The target was a universal stress protein from Actinomycetes, possibly a single domain of it.

Target sequence: MTTVPRVTPRTGTTGPPGPVVAGLVNDGSAVGVARAAVREAIRLGTTVHFVQVMSHTLSEADLADADRATFSAALRALRGHPRTPSTFELVRGDPQEVLVERSRGAAVLVIGEDASTPSASVADYCLRHARCAVETVAAR

Starting nanobody, numbered sequentially along the chain: QVQLQESGGGLVQAGGSLRLSCVASGRPIDELIMVWFRQAPGKERKFVAAIADESAIYAESVKGRFTISRDNAKNTVHLQMNSLKPEDTAVYYCHSFISWSSDHYWGKGTQVTVSS

The predicted pose of the binder on its target:
Amino acid sequence: MTTVPRVTPRTGTTGPPGPVVAGLVNDGSAVGVARAAVREAIRLGTTVHFVQVMSHTLSEADLADADRATFSAALRALRGHPRTPSTFELVRGDPQEVLVERSRGAAVLVIGEDASTPSASVADYCLRHARCAVETVAAR
Amino acid sequence: QVQLQESGGGLVQAGGSLRLSCVASGRPIDELIMVWFRQAPGKERKFVAAIADESAIYAESVKGRFTISRDNAKNTVHLQMNSLKPEDTAVYYCHSFISWSSDHYWGKGTQVTVSS
């Protein structure tokens, strides 16, 4: 794995920082990820962009059901921080491709650790390929 | 059981404004996550904005132009839409749920048409 930084270290940066991008998954990690992303955005003086990636094959009815926990996690993380600018995106696609693409121009990508995957994981892929710094958050 | 009824749609010229309302019945809206979605002809339903308590989140395409708010006393959520563009043309749906339940509710939608 190369160590060449793509966006940061942030020392000496002159424009406004890019958004904190949070990749949300309905696996118990979403609250911790959302909270870490909001804290990072406040620290950096920037926005939070929440992203939930959904399978290509989900119907529209199934998509509405699948979003419930991640909307709740995002809104809960913003509680007490009503002035933190934030956006939310539902994207149909492959998590590793979408999250790497959304890391372009981001200050940091915040994602959950894959605690129990038997093979290559979204977190491992993002650590290798993201276009910004990556922060991982334990599921519990 | 929650029932949702949208209103406030219509025809407006580009650059104009509309205010959508969604009245909920059956449960106080402070117990719900309230969401606006929109669906253009031939396209998937897309997220617009959501609110719970005092926190709101928005789609990037509407941020800065649209504002979601709620009035707990009237059990109503609003979507203020400013600087409207032809690409905002869609049926706008009110949607709600409780995060711990499989129950979710949809309104019938209100048409917004933005002419160039």
């Amino acid at each position: 794995m190369t160590t060449v930084p793509r966006v940061t270290p942030r020392t000496g940066t002159t424009g406004p920082p890019g958004p904190v991008v949070a990749g949300l998954v309905n696996d118990g990690s979403a609250v911790g990820v959302a909270r870490a992303a909001v804290r990072e955005a406040i620290r950096l003086g920037t926005t939070v962009h929440f992203v939930q990636v959904m399978s290509h094959t989900l119907s529209e009815a199934d998509l509405a059901d699948a979003d419930r926990a991640t909307f709740s996690a995002a809104l809960r993380a913003l509680r007490g921080h009503p002035r933190t600018p934030s956006t939310f995106e539902l994207v149909r696609g492959d998590p590793q491709e979408v999250l790497v693409e959304r890391s372009r121009g981001a200050a940091v990508l915040v994602i959950g650790e894959d605690a129990s995957t038997p093979s290559a994981s979204v977190a491992d892929y993002c650590l290798r390929h993201a276009r910004c710094a990556v922060e991982t958050v334990a599921a519990r | 059981q929650v029932q949702l009824q949208e209103s406030g749609g219509g025809l407006v010229q580009a650059g104009g404004s509309l205010r959508l309302s969604c009245v909920a019945s059956g449960r106080p809206i402070d117990e719900l996550i309230m969401v606006w979605f929109r669906q253009a002809p031939g396209k998937e339903r897309k997220f617009v904005a959501a609110i719970a308590d005092e926190s709101a989140i928005y789609a990037e395409s509407v941020k800065g132009r649209f504002t979601i708010s709620r009035d707990n006393a009237k059990n109503t959520v609003h979507l203020q839409m400013n600087s409207l563009k032809p690409e905002d043309t869609a049926v706008y749906y009110c949607h709600s749920f409780i995060s711990w339940s499989s129950d979710h509710y949809w309104g019938k939608g209100t048409q917004v048409t933005v002419s160039s």

All structures and effects on binding described here were computed, and none has been tested by experiment.

The first candidate made the edit A50S in the binder's CDR2, where alanine grazed target L75. The variant was predicted to be a far worse binder than the starting design, which remained the incumbent. No reliable pose emerged, so contacts could not explain the loss, though a hydroxyl may be unwelcome beside that leucine.

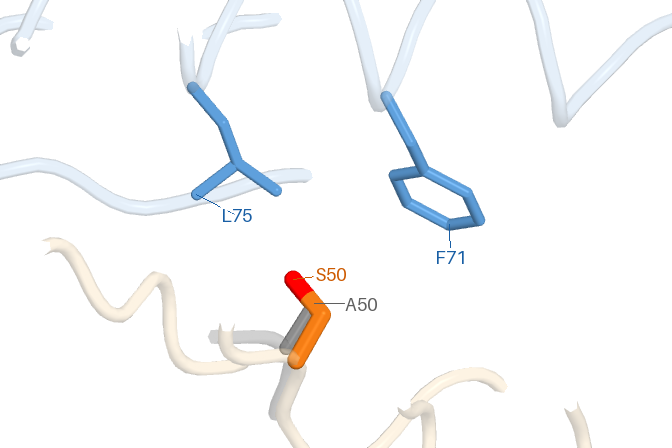
A50S near target F71 and L75, with the old side chain gray, the new one orange and target residues blue. Here and below, any dashes link polar atoms that lie close in one sampled model; the text counts only contacts that most of the models share.

H104E replaced a CDR3 histidine that hydrogen-bonded to target D65. With this edit, the nanobody was predicted to bind more loosely, and the incumbent stayed. The glutamate formed a salt bridge with target R68 but gave up the bond to D65, and binder S55 lost its packing on target L78. An acid was probably a poor trade so near an aspartate.

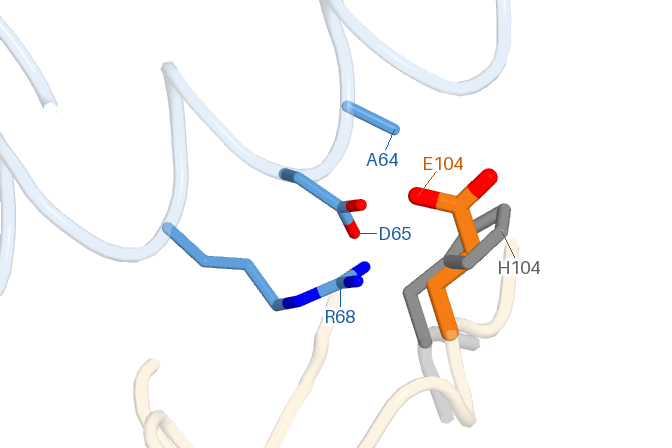
H104E with target A64, D65 and R68.

S99E, also in CDR3, changed a serine that only brushed target S72 and R76. Predicted affinity was higher than the incumbent's, and the edit was carried forward. The glutamate packed against S72 and formed a salt bridge with R76. Its length and negative charge likely let it engage an arginine that serine had left largely unused.

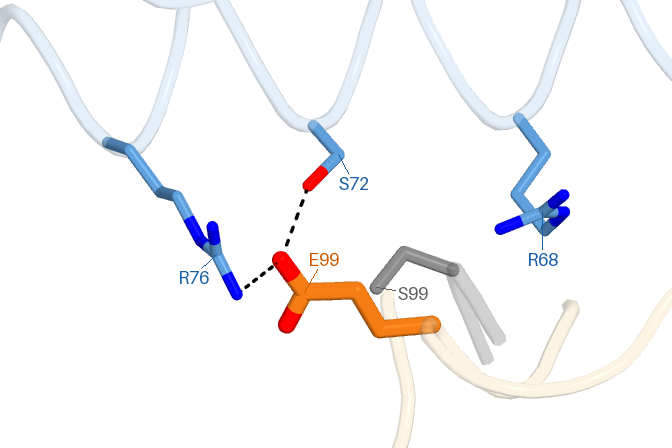
S99E with target R68, S72 and R76.

H104D returned to the histidine, which in this incumbent lay lightly against target A64, D65 and R68. The variant was a worse binder in the prediction and was dropped. The aspartate paired with R68 but sat close to the like-charged D65, and binder K63 lost a hydrogen bond to the backbone of target S86. Both acids had now reached R68 without benefit, suggesting that the neighboring negative charge outweighed the salt bridge.

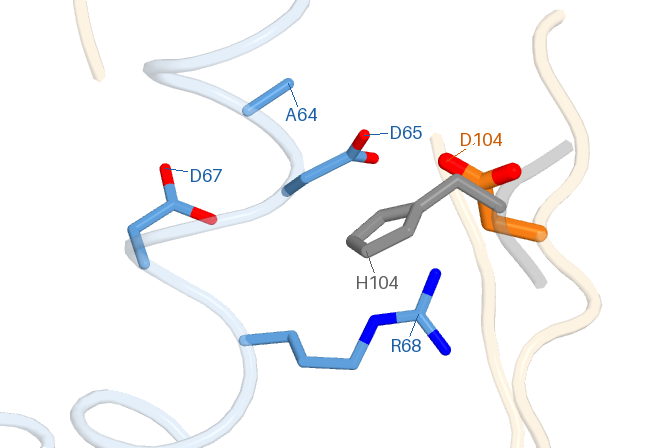
H104D with target A64, D65, D67 and R68.

A52L enlarged a CDR2 alanine that packed on target L75. The edited nanobody was expected to bind more tightly and became the incumbent. Leucine kept the L75 contact and extended to target R76. The gain plausibly came from covering more nonpolar surface on this helix, including the hydrocarbon stem of the arginine.

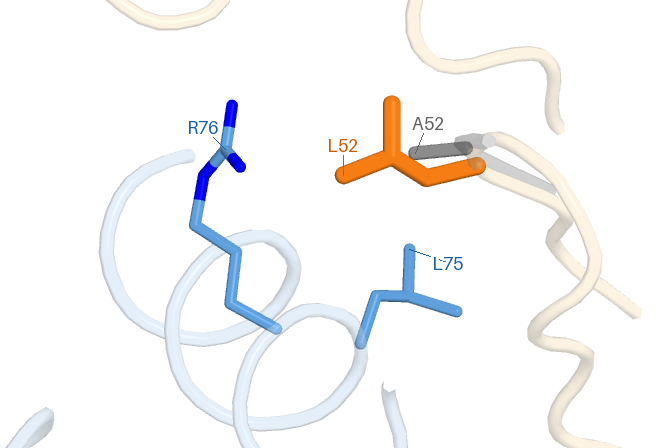
A52L with target L75 and R76.

S55E/A56L changed adjacent CDR2 residues. S55 hydrogen-bonded to the backbone of target L75, L78 and R79 and packed on both leucines, while A56 made glancing contact with target L75, L78 and S86. Computed affinity was far lower than the incumbent's, and neither edit was kept. The model gave no dependable pose. Larger side chains may have crowded the end of the target helix, but the loss could not be assigned to either edit.

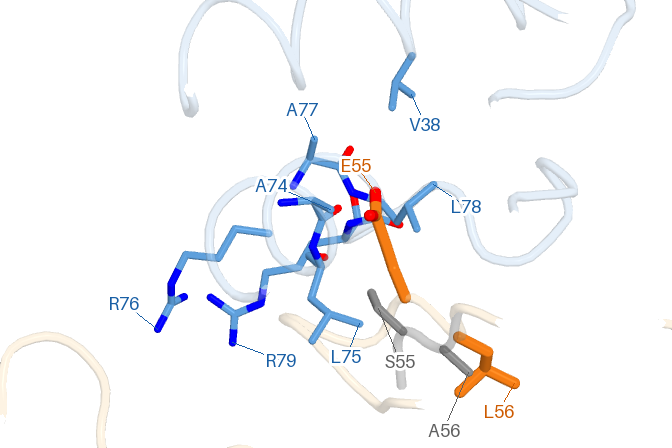
S55E/A56L laid onto the earlier design's pose, with target V38, A74, L75, R76, A77, L78 and R79.

E99F replaced the CDR3 glutamate, which packed on target S72 and R76, hydrogen-bonding to the former and salt-bridging to the latter. This variant was predicted to be a far worse binder, so the glutamate stayed. Phenylalanine hardly reached either residue, and binder S55 lost its hold on target L75. The ring evidently offered no substitute for the polar interactions.

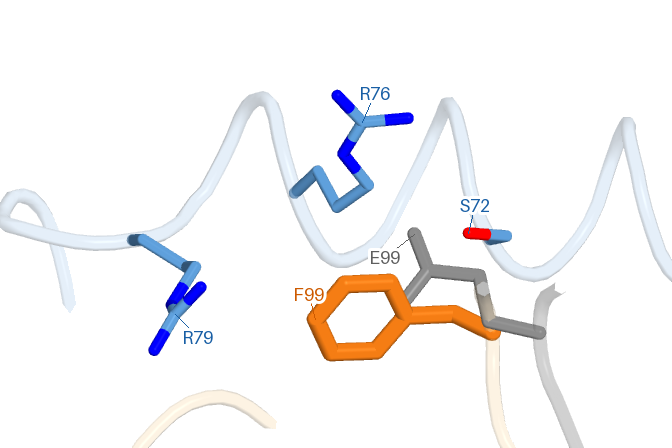
E99F with target S72, R76 and R79.

D53E/S102P lengthened a CDR2 aspartate that formed a salt bridge with target R79 and replaced a CDR3 serine that skimmed target R68. The candidate was modeled to bind about as tightly as the incumbent, which was retained. E53 bridged to both R76 and R79, while P102 remained marginal to the interface. The added bridge may have been worth little because binder E99 already engaged R76, or the edits may have offset each other.

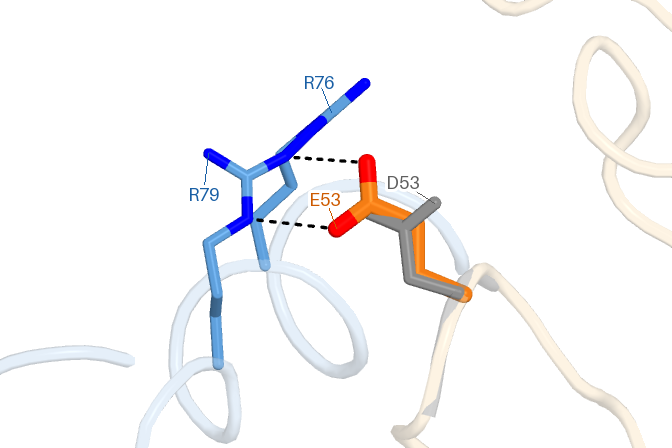
D53E with target R76 and R79.

E99Q swapped the glutamate that bonded to target S72 and R76 for an amide of similar size. Predicted affinity was far lower, and the edit was discarded. Glutamine still packed on R76 but made neither the salt bridge nor the hydrogen bond to S72. Binder S55 again lost target L75, and binder W106 lost target A64. Taken with serine and phenylalanine, this pointed to negative charge, more than size, as what position 99 needed.

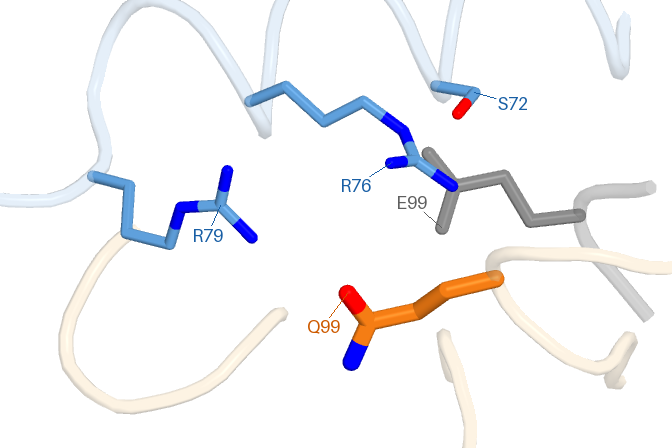
E99Q with target S72, R76 and R79.

D53P/E54D altered the CDR2 aspartate paired with target R79 and a neighbor that had no lasting target contact. The variant was computed to be a far worse binder and was set aside. P53 made no stable contact, and D54 only grazed R79. Binder V35 and I57 gained packing, while W106 lost its contact with target A64. The missing salt bridge or a proline-constrained loop could account for the result, although neither edit was tried alone.

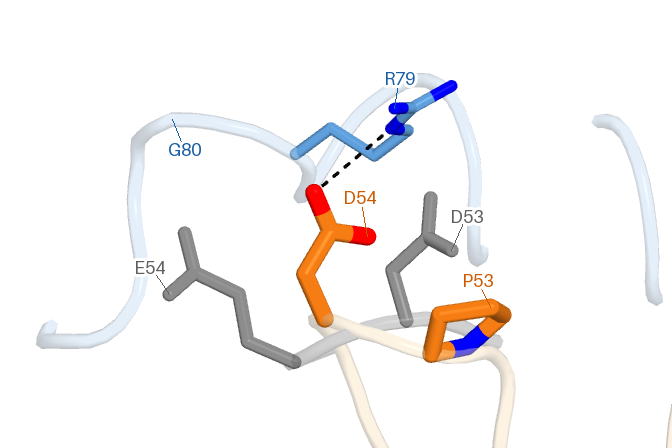
D53P/E54D with target R79 and G80.

Y58S shrank a CDR2 tyrosine whose backbone hydrogen-bonded to the backbone of target F88. The nanobody was predicted to bind much like the incumbent, and the edit was not adopted. Serine preserved that bond, and binder V35 picked up packing on target F71. Because the pairing with the target strand ran through the main chain, the aromatic ring probably contributed little.

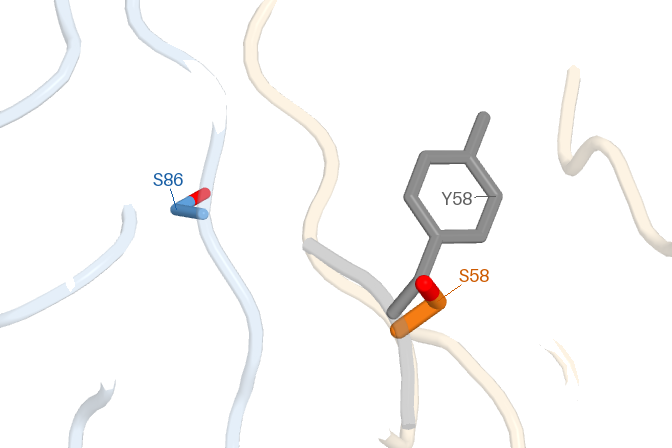
Y58S with target S86.

S55K replaced the CDR2 serine that nestled against target L75 and L78 and bonded to their backbone and that of R79. Expected affinity was far below the incumbent's, so the serine stayed. Lysine retained only the packing on L78, and new contacts from binder V35 and I57 did not compensate. As with S55E/A56L, the result suggested that this end of the helix suited a small hydrogen-bonding residue better than a long, charged one.

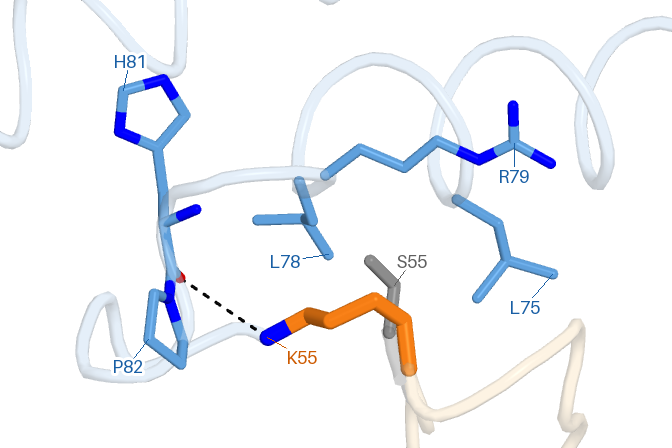
S55K with target L75, L78, R79, H81 and P82.

V35F/F97Y combined an edit in CDR1, where valine had no consistent target contact, with one in CDR3, where phenylalanine packed on target R68 and F71. The variant was predicted to be a better binder and became the incumbent. F35 now packed on R68 and F71, while Y97 stayed on R68 and hydrogen-bonded to target D67. Binder I57 also gained packing on target F50, S86 and T87. The pair seemed to keep F71 covered while adding a polar bond, but their separate contributions were unknown.

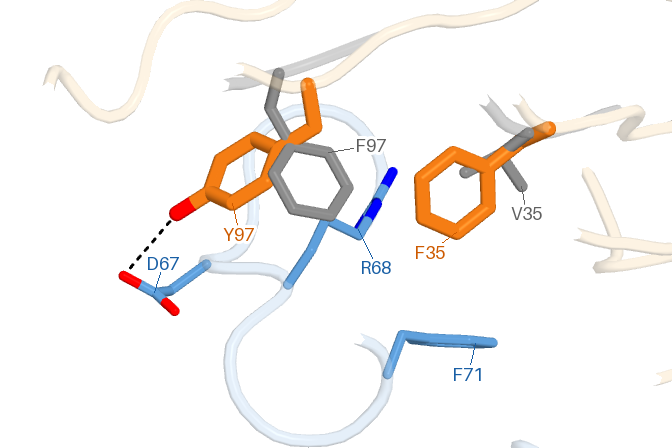
V35F/F97Y with target D67, R68 and F71.

L52M exchanged the CDR2 leucine resting on target L75 and R76 for a more flexible side chain. Modeled binding was about as tight as the incumbent's, and leucine was kept. Methionine packed on the same residues, although a hydrogen bond from binder E60 to target T87 disappeared. Nonpolar bulk apparently mattered more here than exact shape.

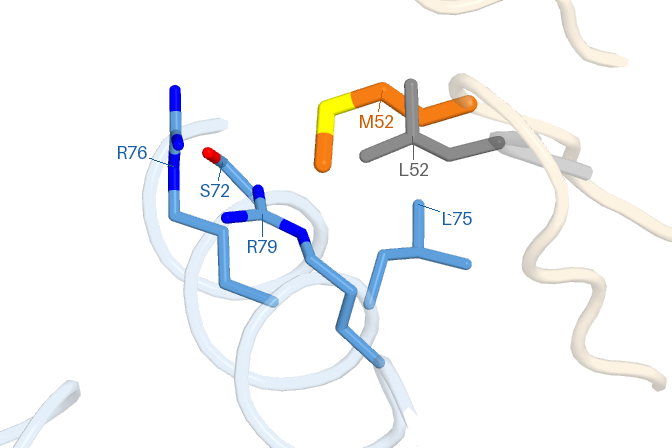
L52M with target S72, L75, R76 and R79.

S55N/Y97D changed the CDR2 serine, now packing on target L75, and the CDR3 tyrosine that engaged target D67 and R68. Predicted affinity was lower, and the incumbent stood. The pose shifted: N55 packed on target L78, and D97 hydrogen-bonded to target S72 and, through a backbone contact, R76. Binder D30 and I33 gained contacts, but binder F35, F47 and E44 lost theirs with target F71, F88 and R92, respectively. Giving up those anchors likely hurt, though either edit could have caused the shift.

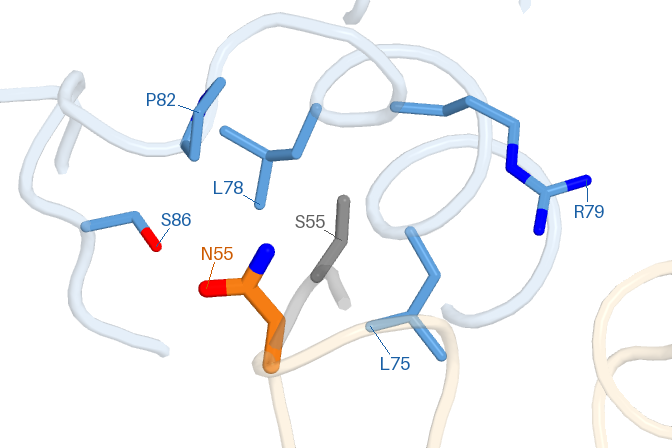
S55N with target L75, L78, R79, P82 and S86.

The best design overall carried V35F/A52L/F97Y/S99E. It was predicted to bind far better than the starting nanobody, and its interface was modeled with confidence.

Final sequence: QVQLQESGGGLVQAGGSLRLSCVASGRPIDELIMFWFRQAPGKERKFVAAILDESAIYAESVKGRFTISRDNAKNTVHLQMNSLKPEDTAVYYCHSYIEWSSDHYWGKGTQVTVSS

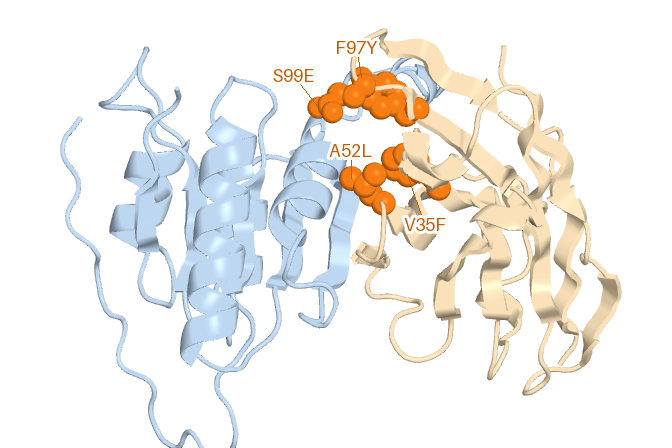
The final complex, with the target pale blue, the binder pale orange and side chains that differ from the start as orange spheres.

The predictions favored nonpolar coverage of target F71, L75 and F88, supplied by aromatics at binder positions 35 and 47, leucine or methionine at 52, and isoleucine at 57. They also favored acids facing the target's arginines, most clearly binder E99 against R76, along with an acid at 53 against R79 and framework E44 against R92. Tyrosine at binder 97, tried together with F35, suited target D67 and R68. Position 58 paired with target F88 through its backbone and tolerated a much smaller side chain.

The predictions disfavored serine at binder 50, uncharged residues at 99, and acids at 104, where histidine better suited target D65. Serine was best left at 55, since every candidate replacing it fared worse. Proline at 53 and aspartate at 97 also warranted caution, though each was seen only alongside another edit.